Nanobody variants against a Pseudomonas LytTR-type domain

The target is an HTH LytTR-type domain-containing protein from Pseudomonas.

Target sequence: MKASEELHADYIQSTYRRKVVRVLIEDISHFKAEQKYVVVYHDGGELLLNTPLIEIECIYADRVVRAHRNALVMHERLQSFRHPNEYRGVLAAVHVAGQAEPIDVSRRYTPSVRKAVEQAIAKRAQAGETP

Starting nanobody (VHH), numbered sequentially rather than by an antibody scheme: QVQLQESGGGLVQAGGSLRLSCAASGGTISNFSFGWFRQAPGKEREFVAASFTNGGRTYYADSVRGRFTISRDNAKNTVYLEMNSLKPEDTAVYYCAAVRESRGGSSDGDYKKFWGQGTQVTVSS

Structure prediction before any mutation:
Amino acid sequence: MKASEELHADYIQSTYRRKVVRVLIEDISHFKAEQKYVVVYHDGGELLLNTPLIEIECIYADRVVRAHRNALVMHERLQSFRHPNEYRGVLAAVHVAGQAEPIDVSRRYTPSVRKAVEQAIAKRAQAGETP
Amino acid sequence: QVQLQESGGGLVQAGGSLRLSCAASGGTISNFSFGWFRQAPGKEREFVAASFTNGGRTYYADSVRGRFTISRDNAKNTVYLEMNSLKPEDTAVYYCAAVRESRGGSSDGDYKKFWGQGTQVTVSS
Repeated sequence: MKASEELHADYIQSTYRRKVVRVLIEDISHFKAEQKYVVVYHDGGELLLNTPLIEIECIYADRVVRAHRNALVMHERLQSFRHPNEYRGVLAAVHVAGQAEPIDVSRRYTPSVRKAVEQAIAKRAQAGETP
Repeated sequence: QVQLQESGGGLVQAGGSLRLSCAASGGTISNFSFGWFRQAPGKEREFVAASFTNGGRTYYADSVRGRFTISRDNAKNTVYLEMNSLKPEDTAVYYCAAVRESRGGSSDGDYKKFWGQGTQVTVSS
């Protein structure tokens, strides 16, 4: 499947062994770039894309934040921000809904990720006021 | 610090054409991937078109494919959206967005992702 056919407004799809697999955007937690592919992590598992990470970031610019040079996180999945400990060389990290392990946040992207987490928390607090 | 300014919106009859511009300042567009997004009243903002730096690839939402064309003019530091065969459902505020990796240097903040202020397009039936 061509990269141009993988990304859509409400879903992402891929073909790996002549079978098309589709995942709703709402079911996706994050993306990680690997050697050949970008891995989409979602509630049902993993999906491999031929689309480069920067192109995914551009198309879904309204919905993702970059945590690391090789990682994007969906805004709706941001739970909490773990502060870095520069004294011990520990990177910042973000906890992501649907994932047990936090995603490391590089120093370069820390300001934008912290802001995105704060906005996600604030948005949930407002939504909780209108059950 | 990159700033984006859209222009070229207006009122046009159905079936007509319009060209939007997104002028960038504070950096060259050759280092950016660009997207056009739109938001109709009462709807969430949606993706329209993208122009990627790698390989010069473009991408279009299904609703505009074949009618809209995204392009760049590096000399003018500007990105365009040519809209043909316009329909009333294309009525929206159109936004330009730019994405790049940080190159380091002076200020590193969160300038990697930038949005314009929007330009209104109204298509009358």

Every verdict on binding here comes from scoring the interface of a predicted structure, with nothing measured.

The first variant is G35R, in CDR1, where the binder's glycine only grazes target C58. It is far inferior to the starting design by the score, so the start remains the incumbent. The model finds no reliable placement for the mutant. A long, charged side chain probably cannot fit where there was only a hydrogen.

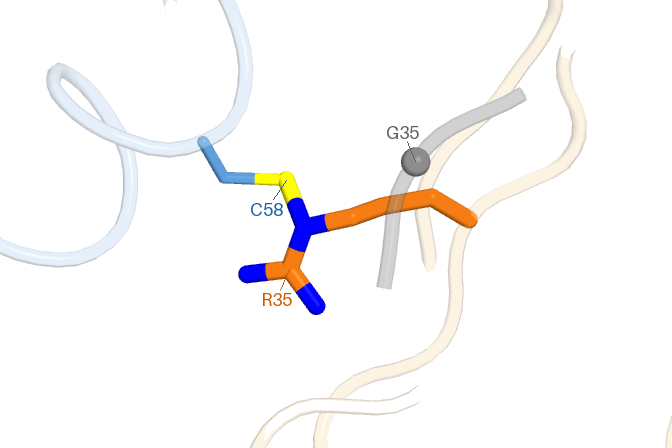
G35R beside target C58, with the old side chain in gray, the new one in orange and target residues in blue. The close-ups each come from a single predicted structure, whose polar contacts are dashed; the description keeps to bonds found in a majority of the models.

F52Y adds a hydroxyl to a CDR2 ring that rests on E55, C58 and I59 of a target helix. The mutation is predicted to impair binding severely, and it is dropped. No dependable pose emerges. One possibility is that the hydroxyl crowds the helix or becomes buried without a hydrogen-bond partner.

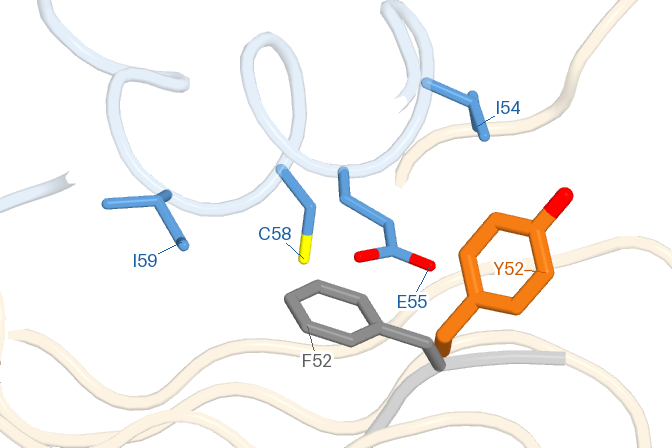
F52Y with target I54, E55, C58 and I59.

F52L exchanges the same ring, lying against target E55, C58 and I59, for a branched aliphatic group. The modelled interaction gets weaker, and the incumbent stays. Leucine still meets E55 and C58 but misses I59. In the binder's framework, R45 loses its salt bridge to target D62, while F37 gains contact with that aspartate. Reduced cover of the helix and the lost charge pair may both contribute.

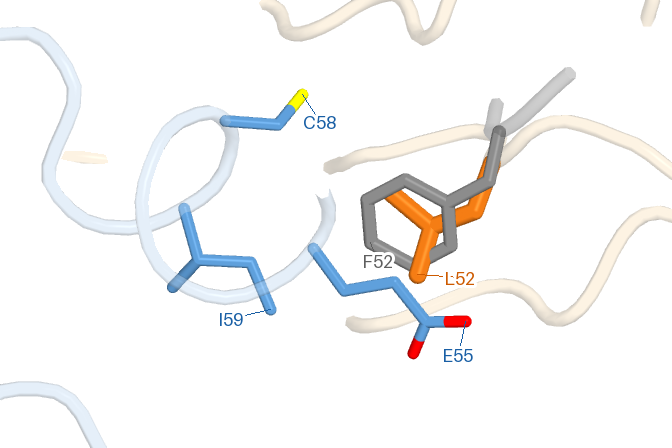
F52L with target E55, C58 and I59.

S33G+A50Y alters a CDR1 serine that sits against target C58 and a CDR2 alanine that brushes C58 and I59. By the model, this variant is much less likely to bind, and it is set aside. It cannot be placed on the target with confidence. Tyrosine may be too large for the alanine's space, or glycine may loosen the loop, but the two effects cannot be separated.

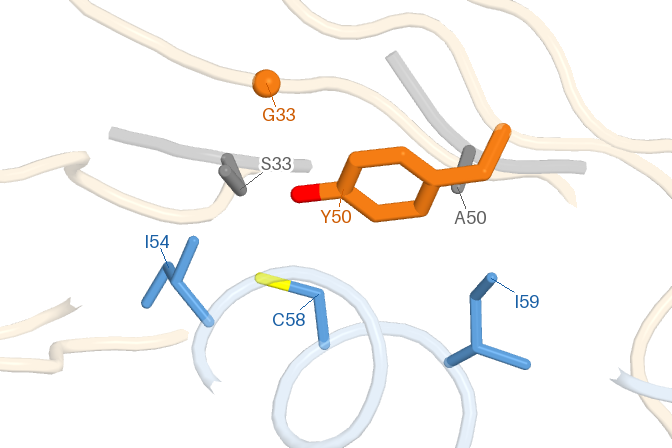
S33G+A50Y with target I54, C58 and I59.

K112Y replaces a CDR3 lysine that has only marginal contact with target Y109. The predicted effect is strongly negative, so the lysine stays. The variant has no trustworthy pose, which so faint an original contact does not explain. The lysine might help maintain the shape of CDR3.

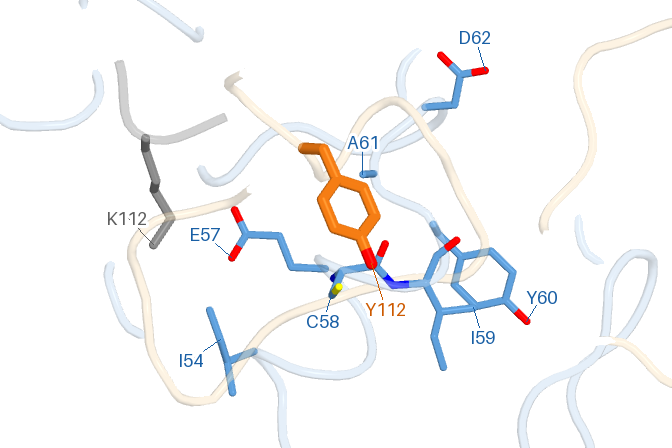
K112Y laid onto the incumbent's pose, with target residues including I54, E57, C58 and A61.

K113D reverses the charge of the neighboring CDR3 lysine, which lies against target A61 and hydrogen-bonds to the backbone of A61 and V64. The modelled interaction becomes much weaker than the incumbent's. Aspartate finds no stable partner and the binder shifts, pulling its S33 off target C58 and its W115 off target A61 and D62. A short carboxylate cannot donate hydrogen bonds to backbone carbonyls, and this acidic part of the target probably repels it.

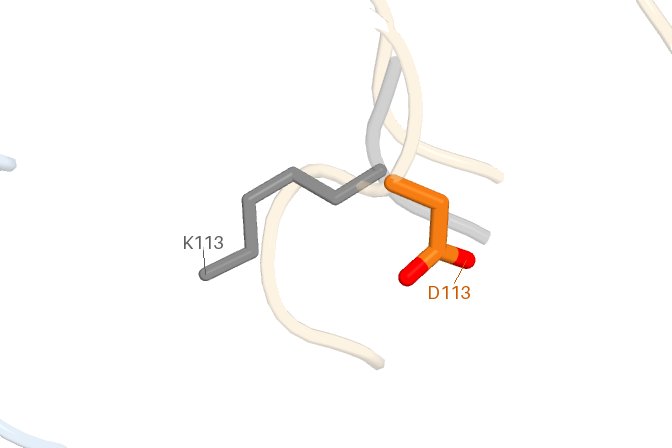
K113D with the old binder laid onto the new pose and no target residue near enough to draw.

S102V puts a small hydrophobic group in place of a CDR3 serine that just reaches target R108. Predicted binding is essentially unchanged, and the mutation is not kept. Valine makes no lasting contact with the target, which suggests that its nonpolar surface has nothing to cover here.

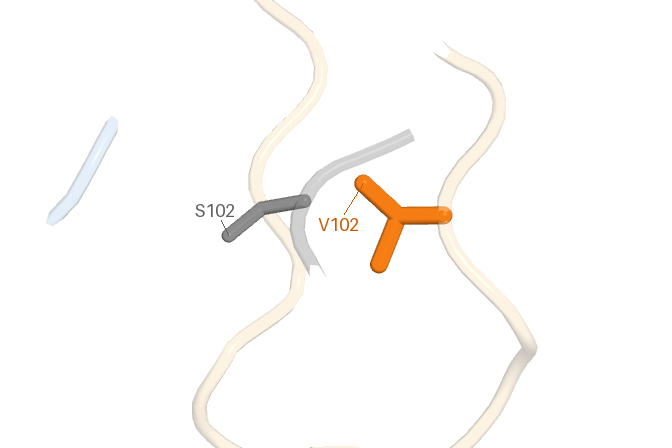
S102V with the old binder laid onto the new pose and no target residue within drawing range.

V99I adds one carbon to a CDR3 valine that contacts target I54, E57 and C58. This variant is superior by the score and becomes the incumbent. Isoleucine rests on E57 and C58, though no longer on I54, and binder Y111 now lies against target E57 and hydrogen-bonds to it. The benefit may come from a small resettling of CDR3 as much as from the larger side chain itself.

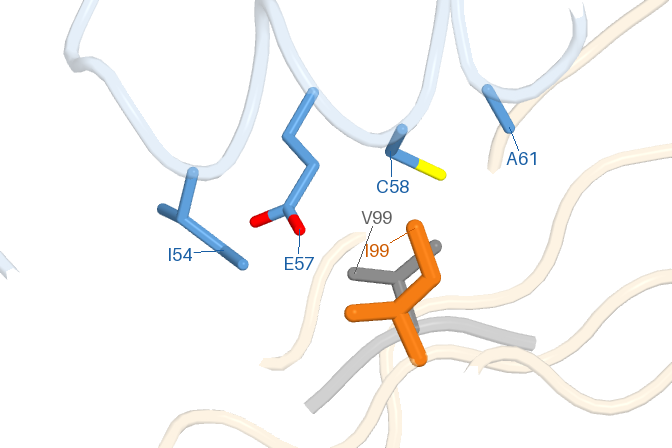
V99I with target I54, E57, C58 and A61.

R57N, made on the V99I background, removes the CDR2 arginine that forms a salt bridge with target E55. It is predicted to impair binding greatly and is not adopted. Asparagine only skims E55, while binder E101 loses contact with target I54 and binder Y111 loses its hydrogen bond to target E57. With the rest of CDR2 as it stands, the salt bridge seems to support a fit that extends to CDR3.

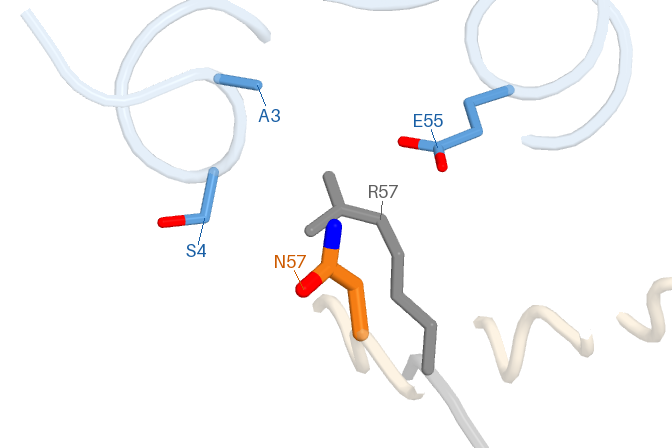
R57N with target A3, S4 and E55.

I99H brings a polar ring to the position where the binder's isoleucine meets target E57 and C58. The score is about level with the incumbent's, and isoleucine is retained. Histidine lies on target I54 and C58. Binder E44 gains a salt bridge to target K123, and binder Y59 a hydrogen bond to target E55. Meanwhile the binder's S33, K113 and W115 lose their respective contacts with target C58, the V64 backbone and D62. The gains and losses appear to cancel.

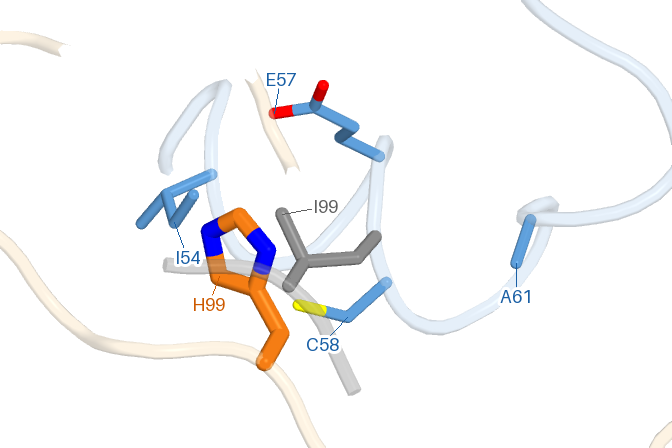
I99H with target I54, E57, C58 and A61.

S102R+K113R introduces two arginines into CDR3. The serine is in glancing contact with target R108 and Y109, and the lysine holds the target backbone at A61 and V64. Together they have a negative predicted effect, and neither is carried forward. R102 has no steady partner. R113 stays against A61 but bonds instead to target E57, through both a salt bridge and the backbone. Binder S33 and E101 come away from the helix, and Y111 loses its hydrogen bond to E57. Redirecting residue 113 plausibly costs more than the new salt bridge returns, though neither mutation is tested alone.

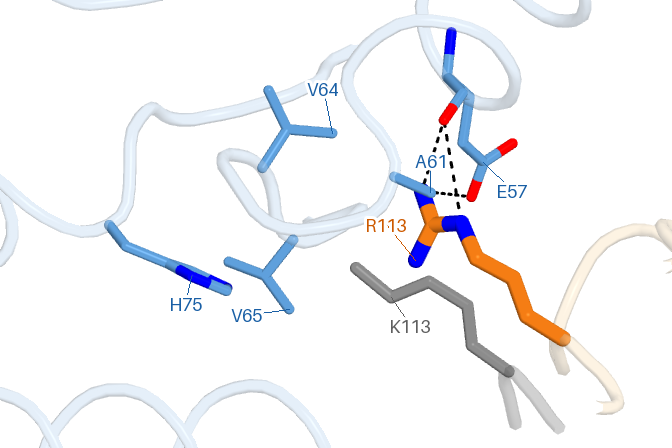
K113R with target E57, A61, V64, V65 and H75.

S33V changes the CDR1 serine that touches target C58 to a branched, nonpolar residue. The modelled interaction gets stronger, making S33V+V99I the incumbent. Valine covers both I54 and C58, and binder Y111 leaves target E57, giving up its hydrogen bond, to settle on I54 too. A hydrophobic side chain likely suits this nonpolar patch better than a hydroxyl does, and the Y111 bond to E57 appears dispensable.

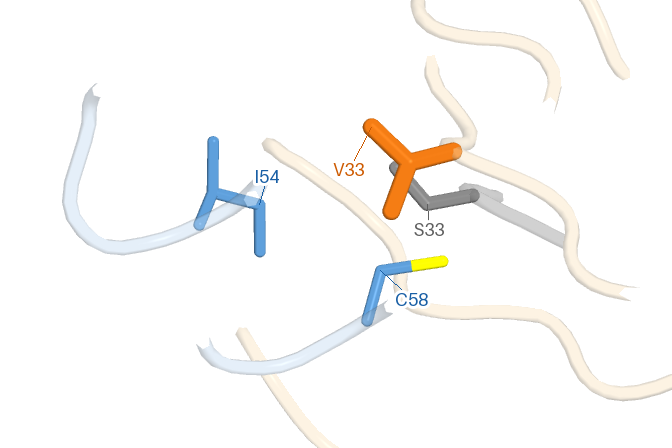
S33V with target I54 and C58.

Y59R+Y111R replaces two binder tyrosines. Y59, in CDR2, contacts target S4 and I59 and hydrogen-bonds to the L7 backbone, while Y111 lies against target I54, R66 and Y109. The model makes this variant less likely to bind, so both tyrosines stay. R59 keeps S4 and I59 and trades the backbone bond for a salt bridge with target E55. R111 keeps R66 and Y109 but loses I54, and its positive charge sits close to that of R66. Repulsion there is a reasonable suspect, although the pairing leaves the cause open.

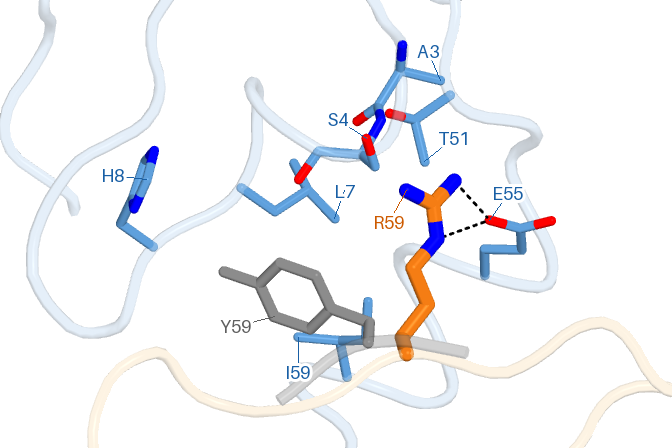
Y59R with target residues including S4, L7, E55 and I59.

E101F substitutes an aromatic ring for the CDR3 glutamate that leans on target I54. By the score, the result is far inferior to the incumbent. Phenylalanine makes no persistent target contact, despite the hydrophobic neighbor on offer. The ring may not fit where the flexible glutamate does, or the charge may help organize the loop; the one lost contact hardly accounts for so large a drop.

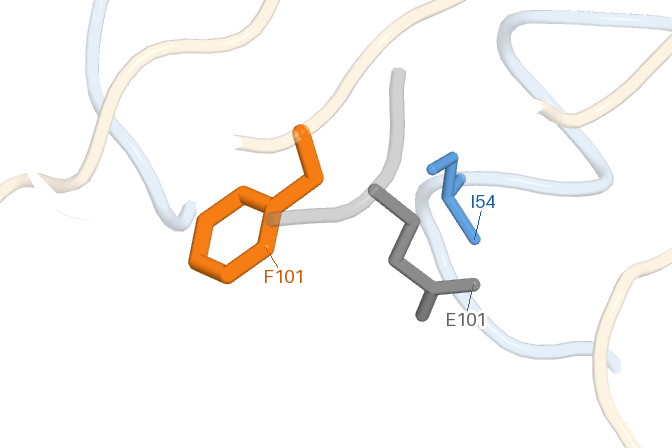
E101F with target I54.

F52G+R57N shrinks two CDR2 residues at once: the phenylalanine on target E55, C58 and I59, and the arginine paired with E55. The combination is predicted to improve binding, and it joins S33V and V99I in the incumbent. G52 only grazes E55, and N57 only grazes A3 and E55. Their neighbors take up the surface, with binder V33 extending to E55 and binder Y59 reaching target T51 and hydrogen-bonding to E55. In exchange, the bonds from Y59 and K113 to the target backbone at L7 and V64 disappear, and binder R45 sits less closely against target D62.

Since R57N alone is strongly unfavorable in the earlier predictions, its effect evidently depends on context. Removing the ring may let the helix settle against V33 and Y59, making the arginine unnecessary. However, F52G is never tried alone and S33V has arrived in the meantime, so the credit cannot go to glycine by itself.

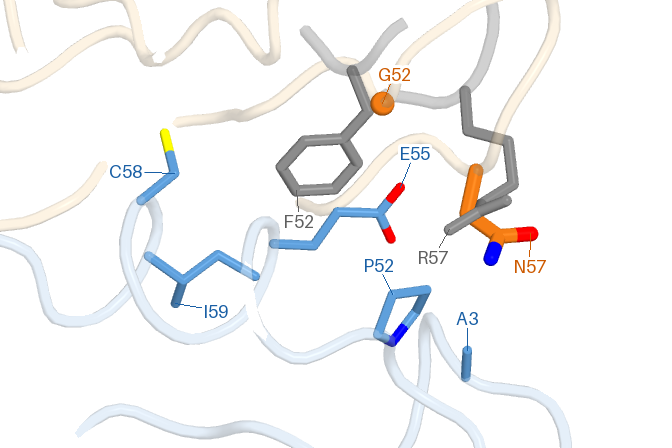
F52G+R57N with target A3, P52, E55, C58 and I59.

Y59N shortens the binder tyrosine that now spans target A3, S4, T51, E55 and I59. The modelled interaction weakens sharply, and the incumbent stands. Asparagine holds only target I59, touching it and bonding to its backbone, and the pose shifts. Binder F47 slides from I59 to target A61 and D62, V33 leaves target I54, and R45 loses its salt bridge, although binder E44 gains one with target K115. The broad ring probably helps set the register of the whole interface.

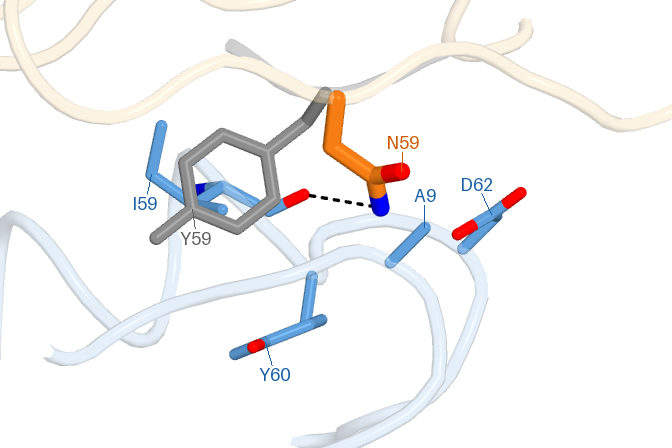
Y59N with the old binder laid onto the new pose, beside target A9, I59, Y60 and D62.

S106T adds a methyl group to a CDR3 serine with no consistent target contact. The predicted effect is neutral, and serine is kept. Threonine makes only a faint contact with target R108, presumably too peripheral to matter.

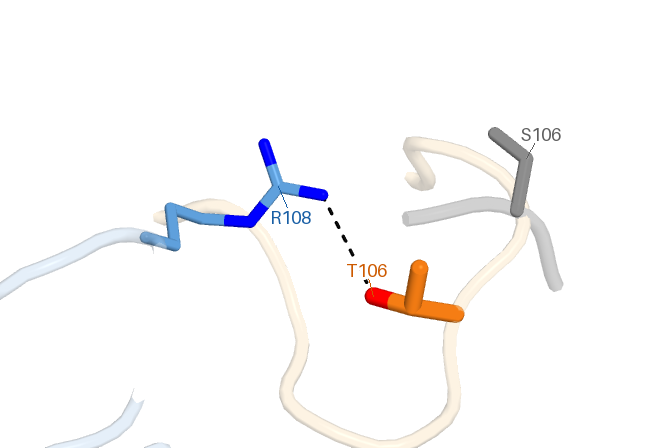
S106T with target R108.

The best design overall is S33V+F52G+R57N+V99I. It is far superior to the start by the score, and its interface is predicted with confidence.

Final sequence: QVQLQESGGGLVQAGGSLRLSCAASGGTISNFVFGWFRQAPGKEREFVAASGTNGGNTYYADSVRGRFTISRDNAKNTVYLEMNSLKPEDTAVYYCAAIRESRGGSSDGDYKKFWGQGTQVTVSS

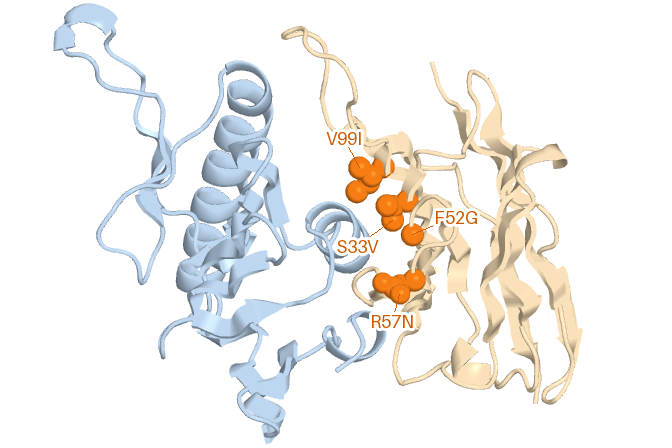
The whole final complex, with the target in pale blue, the binder in pale orange and the side chains that differ from the start as orange spheres.

The predictions favor a binder that covers the target helix at I54, C58 and I59 with nonpolar side chains: valine at binder position 33, isoleucine at 99 (where histidine does about as well) and framework F47. They favor tyrosine at 59, spanning the target's N-terminal helix and I59 while hydrogen-bonding to E55. Glycine at 52 and asparagine at 57 are supported only as a pair, alongside V33.

Around that core, binder F37 and W115 cover target A61, binder R45 pairs with target D62, and the binder's own D62 hydrogen-bonds to target H8. CDR3 holds target R108 through the backbone of residues 107 to 109 and the acidic side chains of D108 and D110. These residues are not mutated, so their value is inferred from the final model alone. Binder Y111 offers an uncharged ring to target I54, R66 and R69.

The predictions also favor keeping binder E101, K112 and K113, while the modest substitutions at 102 and 106 gain nothing. They argue against arginine at 35, tyrosine or leucine at 52, asparagine at 59 and an acid at 113. With less certainty, because the evidence comes from paired mutations, they also disfavor bulk at 50 and a positive charge next to target R66.